# Designing a minibinder for restriction endonuclease subunit S

The target, from Lactobacillus delbrueckii subunit S (possibly a single domain): WEWVRLGDVTRILMGQAPKGDTVSSNKENGIEFHQGKTFFGPKVIQRSDKYTSQDNKIIDAGTIVMAVRAPVGNVNLCDRKIYIGRGLAGIKPLKSGVNLLYLYNYLLTRKTHFESQATGSTFKAINGKIIENEVVPLPPLA

The starting 63-residue binder: MSLVEEIKKLIKEANEMLDKGQYKGFPEKLEKIQELFSQLGEKDIDKMSKVYDKLIDRAKKKQ

Backbone model:
Amino acid sequence: WEWVRLGDVTRILMGQAPKGDTVSSNKENGIEFHQGKTFFGPKVIQRSDKYTSQDNKIIDAGTIVMAVRAPVGNVNLCDRKIYIGRGLAGIKPLKSGVNLLYLYNYLLTRKTHFESQATGSTFKAINGKIIENEVVPLPPLA
Amino acid sequence: MSLVEEIKKLIKEANEMLDKGQYKGFPEKLEKIQELFSQLGEKDIDKMSKVYDKLIDRAKKKQ
């Protein structure tokens, strides 16, 4: 099997804090918003208590969500459209060959690895380059 | 017996395979470890990820 660069087999979206005036607790006010890992479940991200009308950082079903700002490296699966804030990144396999569940399981094993790469003096974080440059072992096609 | 104990055993076996230069079945061993990680709670993931990092770093150097 071969080692491939994660950025070559996935689309990576780094989250961003929405403008405060777009955020409310009312689900009629937009898209479910996650600032960080607060609502991570055992495997699949659970419903948050905030919504935003902002639309520039939306991920959808078939995306892995990674915590990227203290704590770093936790992952969950995303099964719907959500808005991701500064504490999260979305990692979505491209159509061309990496299996979502395989990649999710691999990234679970690498939590401490990503945590060790976090930088900063006040809030340790990883950036998109660190995620893109991670190498992943791809199994042979079955 | 436990998931953590089984993962530790598989990691030890995988490291021994690398020590001996035995690469047949090594990818399947890694996939089994990854599958068992998916069943761990968060604290166990933290502990076992540290151990698994060493194995992965060794595997990268062998290729």

The site centres on the target's helical residues between Y102 and H113, with W1, W3, N74 and V135 nearby. The binder faces it with helices 2 and 3. Structures and outcomes here are all predictions from a modelled interface, never measurements. Each round changes the baseline, the best design so far.

## Round 1: F26Y

Q: F26, in the binder's helix 2, rests against target W1. Is F26Y expected to keep, gain or lose binding?

A: It is predicted to lose binding, and the baseline stays. The added hydroxyl may be hard to accommodate, but the variant has no reliable pose to show why.

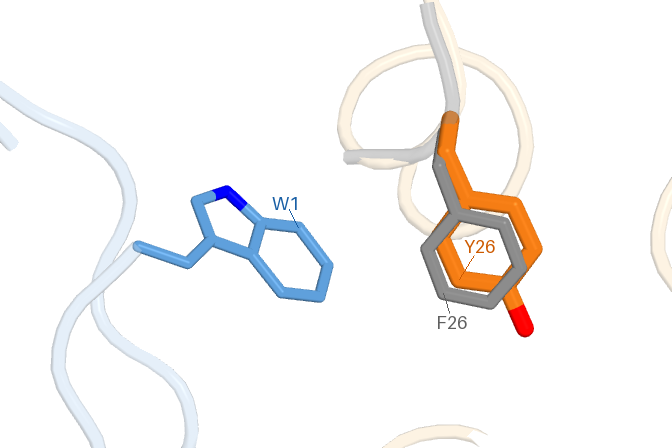
F26Y beside target W1, with the old side chain gray, the new one orange and target residues blue. The close-ups each come from a single predicted structure, whose polar contacts are dashed; only those that persist from model to model count as bonds in the text.

## Round 2: E35A

Q: Binder E35, in helix 2, only grazes target N105. What does E35A do to the interaction?

A: Nothing notable; the predicted interaction holds, and the change is not kept. Alanine also just brushes N105, so the glutamate seems to contribute little.

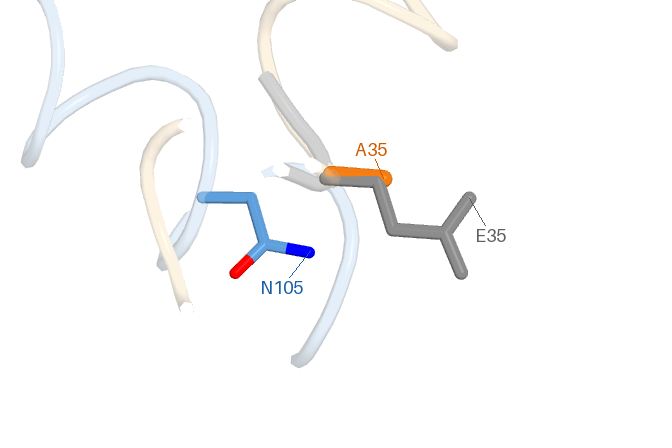
E35A beside target N105.

## Round 3: Y52F

Q: Binder Y52, in helix 3, lies against target T109. How does Y52F affect recognition of the target?

A: Predicted recognition improves, making this the new baseline. F52 keeps T109 and reaches target R110, while binder K60 leaves target V135. The tyrosine hydroxyl had no hydrogen bond to the target, so removing it may spare the cost of burying a polar group.

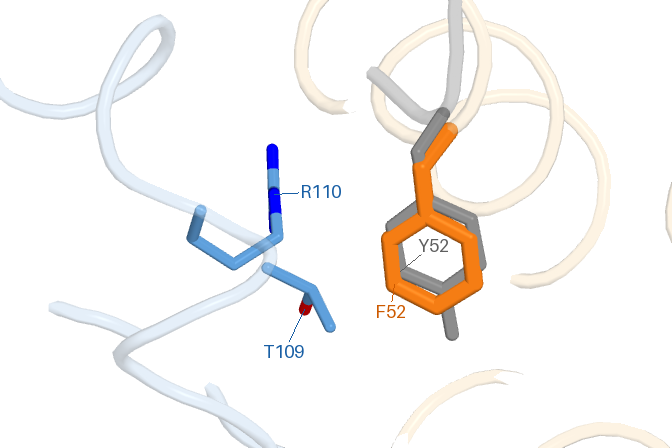
Y52F with target T109 and R110.

## Round 4: Q34I

Q: Binder Q34, in helix 2, touches target N105, Y106 and T109. Is Q34I worth ordering, binding-wise?

A: Yes, it improves predicted binding and is kept. I34 retains those neighbours and adds target Y102, which binder E31 gives up; binder K60 regains target V135. A branched hydrocarbon probably suits this tyrosine-lined patch better than a polar amide.

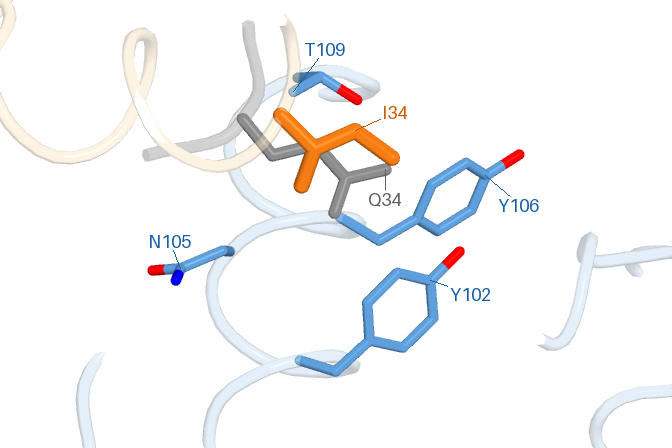
Q34I with target Y102, N105, Y106 and T109.

## Round 5: L30E

Q: Binder L30, in helix 2, leans on target W1. Could L30E boost predicted affinity?

A: No, predicted binding drops sharply, and the baseline stays. E30 still meets W1, but binder F52 loses target R110. A carboxylate is costly to shield from water, and probably replaces leucine poorly beside the tryptophan ring.

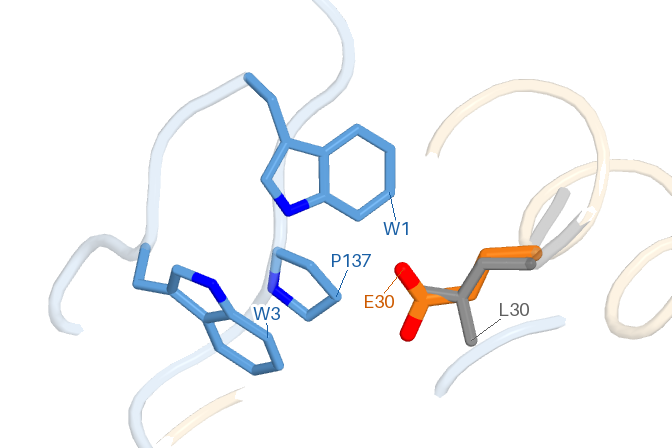
L30E with target W1, W3 and P137.

## Round 6: I45L

Q: Binder I45, in helix 3, now contacts target L108. Is I45L predicted to improve on the baseline?

A: No, it is roughly equal and is not adopted. Leucine meets L108 too, suggesting that either hydrophobic shape serves.

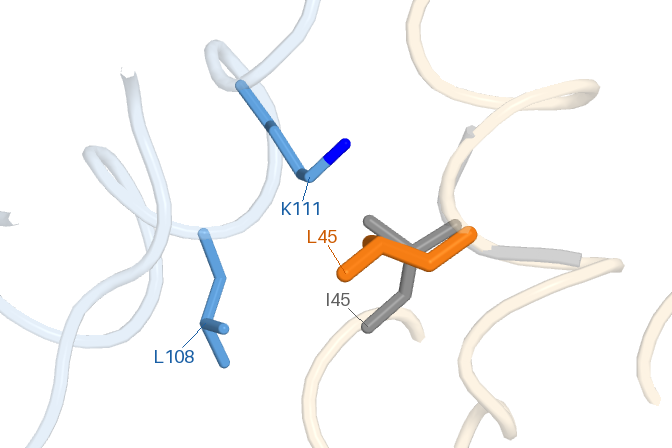
I45L with target L108 and K111.

## Round 7: S38W+S49L+D53H

Q: Binder S38, in helix 2, skims target N105 and L108. In helix 3, S49 hydrogen-bonds to target T112 and the backbone of T109, K111 and T112. Binder D53 forms a salt bridge with target R110 and hydrogen-bonds to the H113 backbone. Is S38W+S49L+D53H expected to keep, gain or lose binding?

A: It is predicted to lose a great deal, and the baseline stays. No dependable pose emerges. Leucine cannot replace serine's side-chain hydrogen bonds, and tryptophan may crowd the interface, but no single change can be blamed.

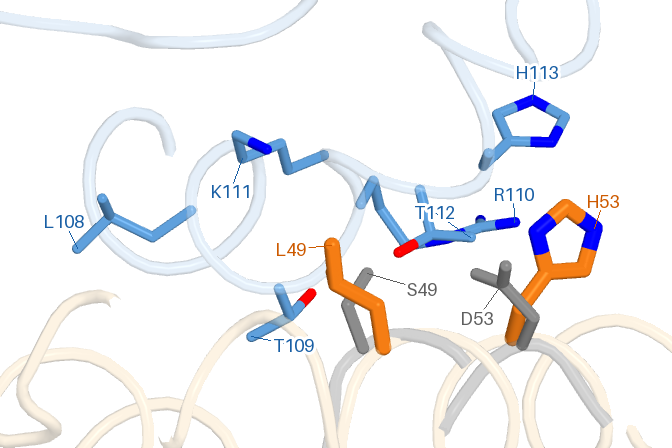
S49L and D53H laid onto the earlier design's pose, with target L108 through H113.

## Round 8: L18I+P27F+D53N

Q: Binder L18, in helix 1, has no lasting target contact. P27, in helix 2, touches target W1, and D53 engages target R110 and H113. What does L18I+P27F+D53N do to the interaction?

A: It tightens the predicted interaction, and all three changes are kept. I18 stays off the target, while F27 spans target W1, W3 and P137. N53 trades the salt bridge for hydrogen bonds to target R110 and T112, still touching H113. Binder I45 gains target K111, but binder L30, F52 and K60 lose target W1, R110 and E134, respectively. Broader aromatic packing and the new hydrogen bonds may help, though their shares cannot be separated.

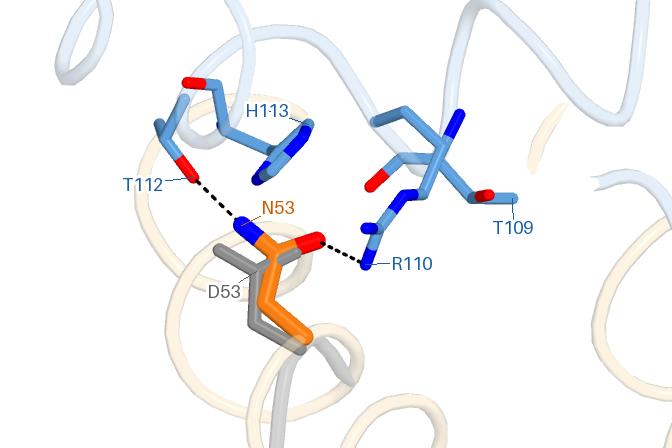
D53N with target T109, R110, T112 and H113.

## Round 9: E35A

Q: Binder E35 still only grazes target N105. How does E35A affect recognition on this baseline?

A: Predicted recognition improves, and A35 is kept. It remains marginal to N105, while binder F37 gains target L108 and binder I56 loses target R110. Alanine favors helices, but the contacts do not clearly explain the gain. The same change is neutral in round 2, so its value may depend on the surrounding sequence.

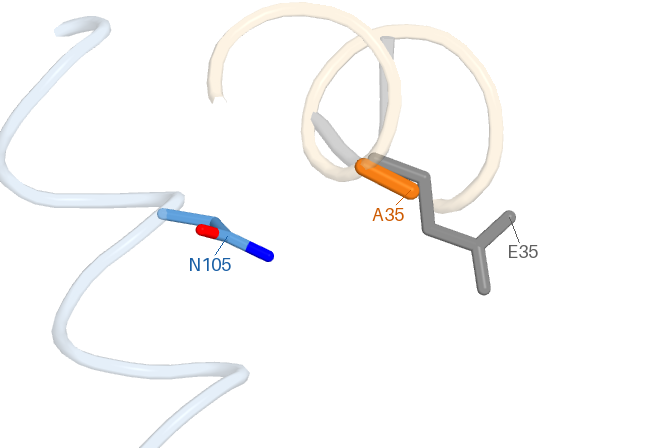
E35A next to target N105.

## Round 10: E31Y+I34T+K50E

Q: Binder E31, in helix 2, touches target W1, and I34 covers target Y102, N105, Y106 and T109. Binder K50, in helix 3, meets target T112 with packing and a backbone hydrogen bond. Is E31Y+I34T+K50E worth ordering?

A: Probably not; predicted binding gets worse, and the baseline stays. Y31 adds target Y102, T34 loses it, and E50 keeps the T112 contacts. Binder F37 leaves target L108 as I56 regains target R110. A smaller, more polar residue at 34 is a plausible cause, consistent with round 4, but is not tested alone.

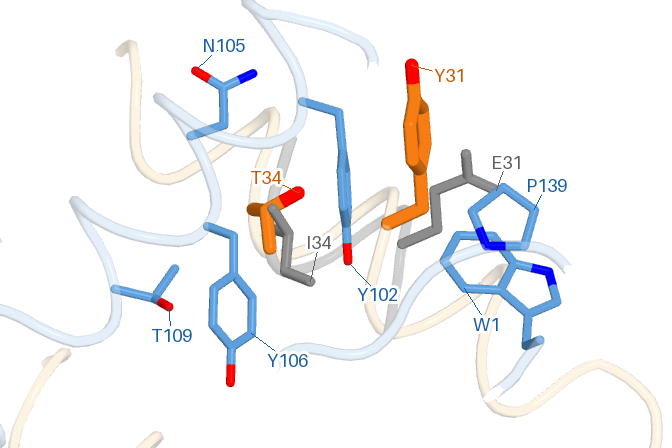
I34T and E31Y with target W1, Y102, N105, Y106, T109 and P139.

## Round 11: E28F+S49M+K60R

Q: Binder E28, in helix 2, brushes target W1, and S49 hydrogen-bonds to target T109, K111 and T112. Binder K60, in helix 3, touches target W3 and V135, near the like-charged R110. Could E28F+S49M+K60R boost predicted affinity?

A: No, it is predicted to reduce binding greatly, and is dropped. F28 makes no stable contact, and R60 keeps W3 and V135. M49 touches serine's partners without the hydrogen bonds, and binder F37, E42 and I45 lose target L108, N74 and K111, respectively. As in round 7, bulk at 49 is suspect, though other changes accompany it.

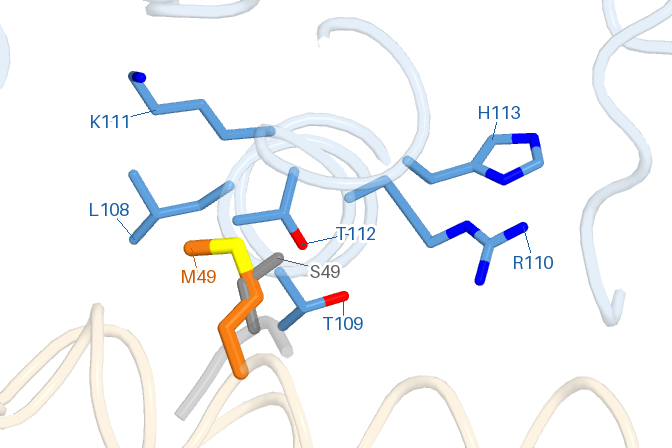
S49M with target L108 through H113.

## Round 12: E42A

Q: Binder E42, in helix 3, hydrogen-bonds to target N74. Is E42A predicted to improve on the baseline?

A: No, it is a step backward, so E42 stays. A42 has no consistent target contact; binder F37 loses target L108, while I56 gains target R110. Alanine probably removes a useful polar attachment.

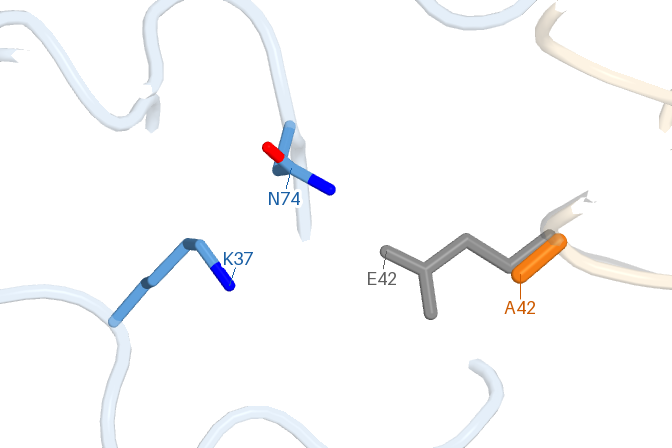
E42A with target K37 and N74.

## Round 13: E31K

Q: Binder E31 lies against target W1. Is E31K expected to keep, gain or lose binding?

A: It is expected to keep it, and the baseline stays. K31 also touches W1, so charge here seems unimportant. Binder F52, I56 and D57 gain contact with target R110, perhaps offsetting F27's loss of target P137 and E42's loss of target N74.

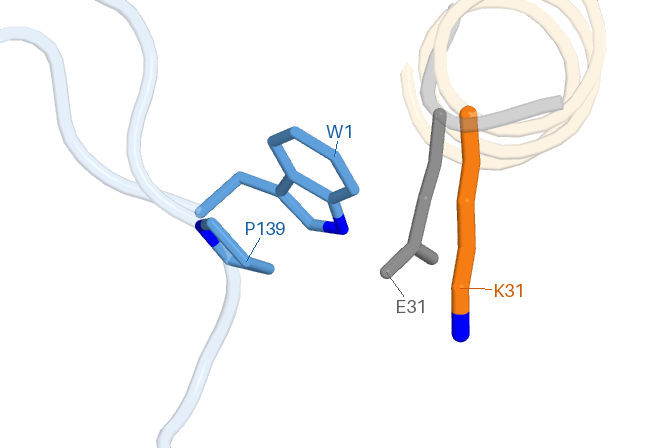
E31K with target W1 and P139.

## Round 14: E28H

Q: Binder E28 hardly reaches target W1. What does E28H do to the interaction?

A: The predicted interaction holds, and the change is not kept. H28 has no persistent target contact, suggesting a peripheral position. Other contacts shuffle without net benefit, including gains at target R110 and V135 and losses at P137 and L108.

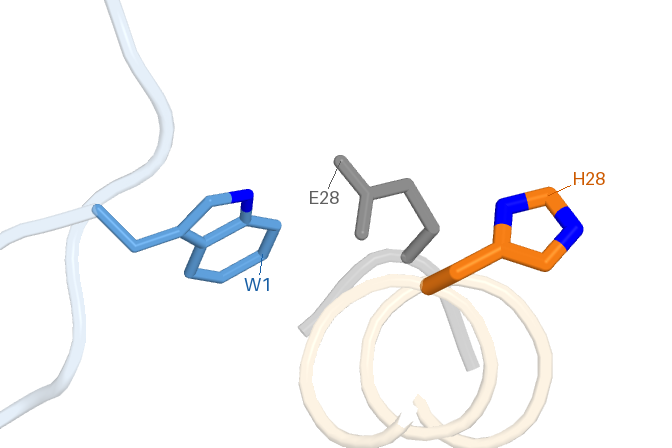
E28H beside target W1.

## Round 15: F52L

Q: Binder F52 rests against target T109. How does F52L affect recognition?

A: Predicted recognition is essentially unaffected, and F52 stays. Leucine keeps T109; binder I56 and D57 gain target R110, K60 bonds to target V135, and F27 loses target P137. Together with round 3, this suggests that being nonpolar matters more here than being aromatic.

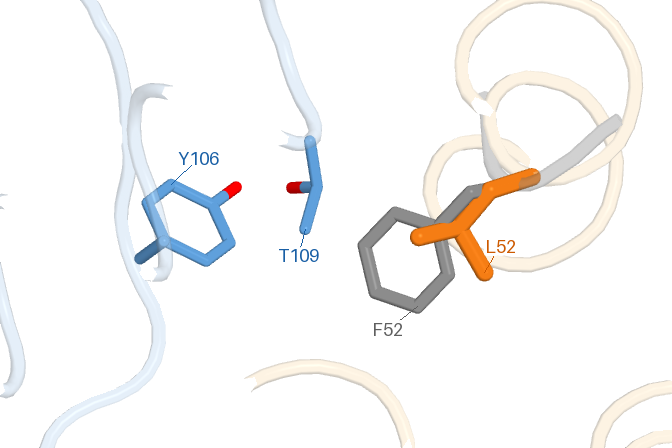
F52L with target Y106 and T109.

## Round 16: S38G

Q: Binder S38 lightly brushes target K43, N105 and L108. Is S38G worth ordering?

A: Yes, predicted binding improves, and G38 joins the baseline. Its own contacts remain faint. Binder I56 gains target R110, D57 forms a salt bridge with that arginine, and K60 hydrogen-bonds to the target V135 backbone. Removing the side chain may let the helices settle better, but those contacts also appear in neutral round 15, so they do not fully explain the gain.

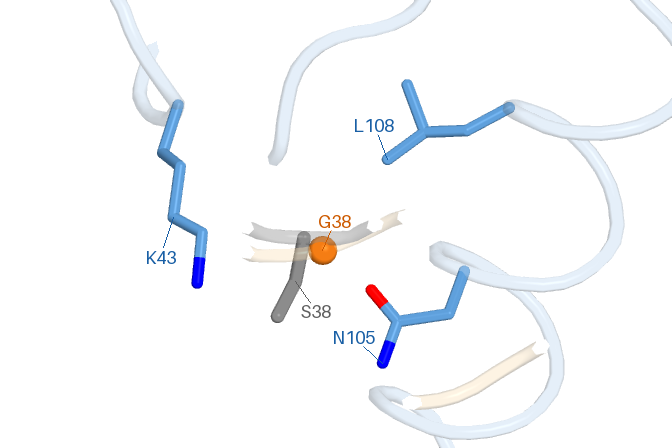
S38G with target K43, N105 and L108.

## Round 17: F27Y

Q: Binder F27 spans target W1, W3 and P137. Could F27Y boost predicted affinity?

A: No, modelled binding stays level, and F27 remains. Y27 keeps both tryptophans and hydrogen-bonds to W3 but loses P137, apparently an even trade.

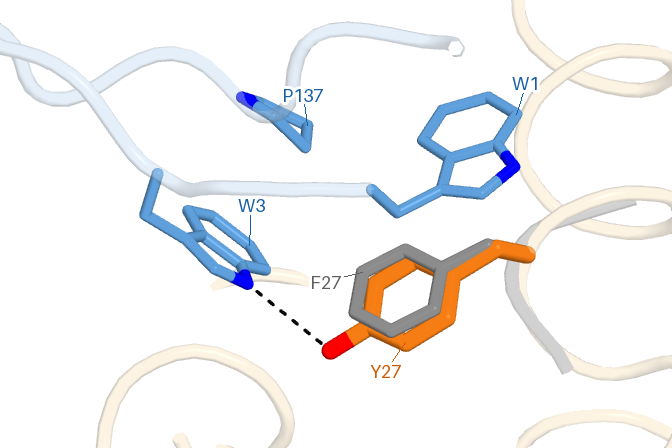
F27Y with target W1, W3 and P137.

## Round 18: K50N

Q: Binder K50 touches target T112 and shares a backbone hydrogen bond with it. Is K50N predicted to improve on the baseline?

A: No, it is roughly equal and is not adopted. N50 keeps those contacts and adds a hydrogen bond to T112, which may merely replace one to water.

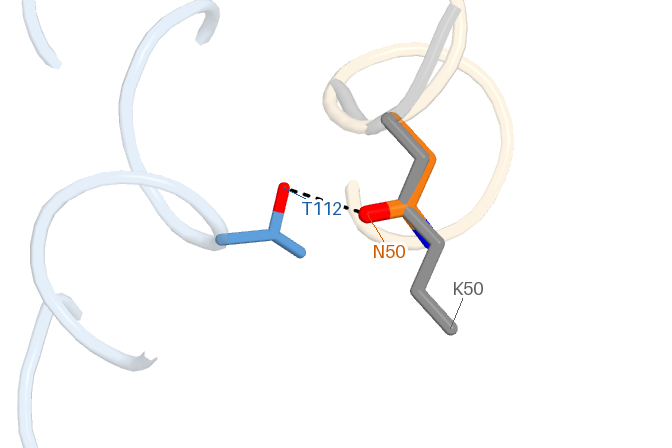
K50N beside target T112.

## The best design

The round 16 design is best overall, carrying L18I+P27F+Q34I+E35A+S38G+Y52F+D53N. Its predicted binding is far better than the start's, and its interface is modelled with confidence.

Its sequence: MSLVEEIKKLIKEANEMIDKGQYKGFFEKLEKIIALFGQLGEKDIDKMSKVFNKLIDRAKKKQ

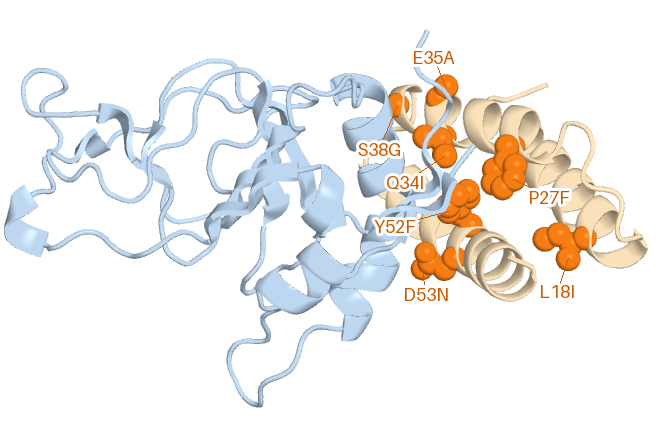
The whole final complex, with the target pale blue, the binder pale orange and side chains that differ from the start as orange spheres.

## What this target wants

The predictions favor hydrophobic side chains along the site: isoleucine at binder position 34 against target Y102, N105 and Y106, and phenylalanine or leucine at 52 against target T109. Either isoleucine or leucine at 45 suits target L108. Phenylalanine or tyrosine at 27 covers target W1 and W3, though the ring's own benefit is never isolated.

The favored polar contacts centre on binder S49, bonded to the target backbone at T109, K111 and T112, and binder E42, reaching target N74. The best design also pairs binder D46 with target K111, binder N53 and D57 with target R110, and binder K60 with target E134 and V135.

The predictions prefer glycine at binder position 38 and, in the later background, alanine at 35, while 28, 31 and 50 tolerate the single changes tried. They argue against tyrosine at 26, glutamate at 30 and alanine at 42. Threonine at 34, tryptophan at 38 and bulky hydrophobic residues at 49 also look risky, although that evidence comes only from combined changes.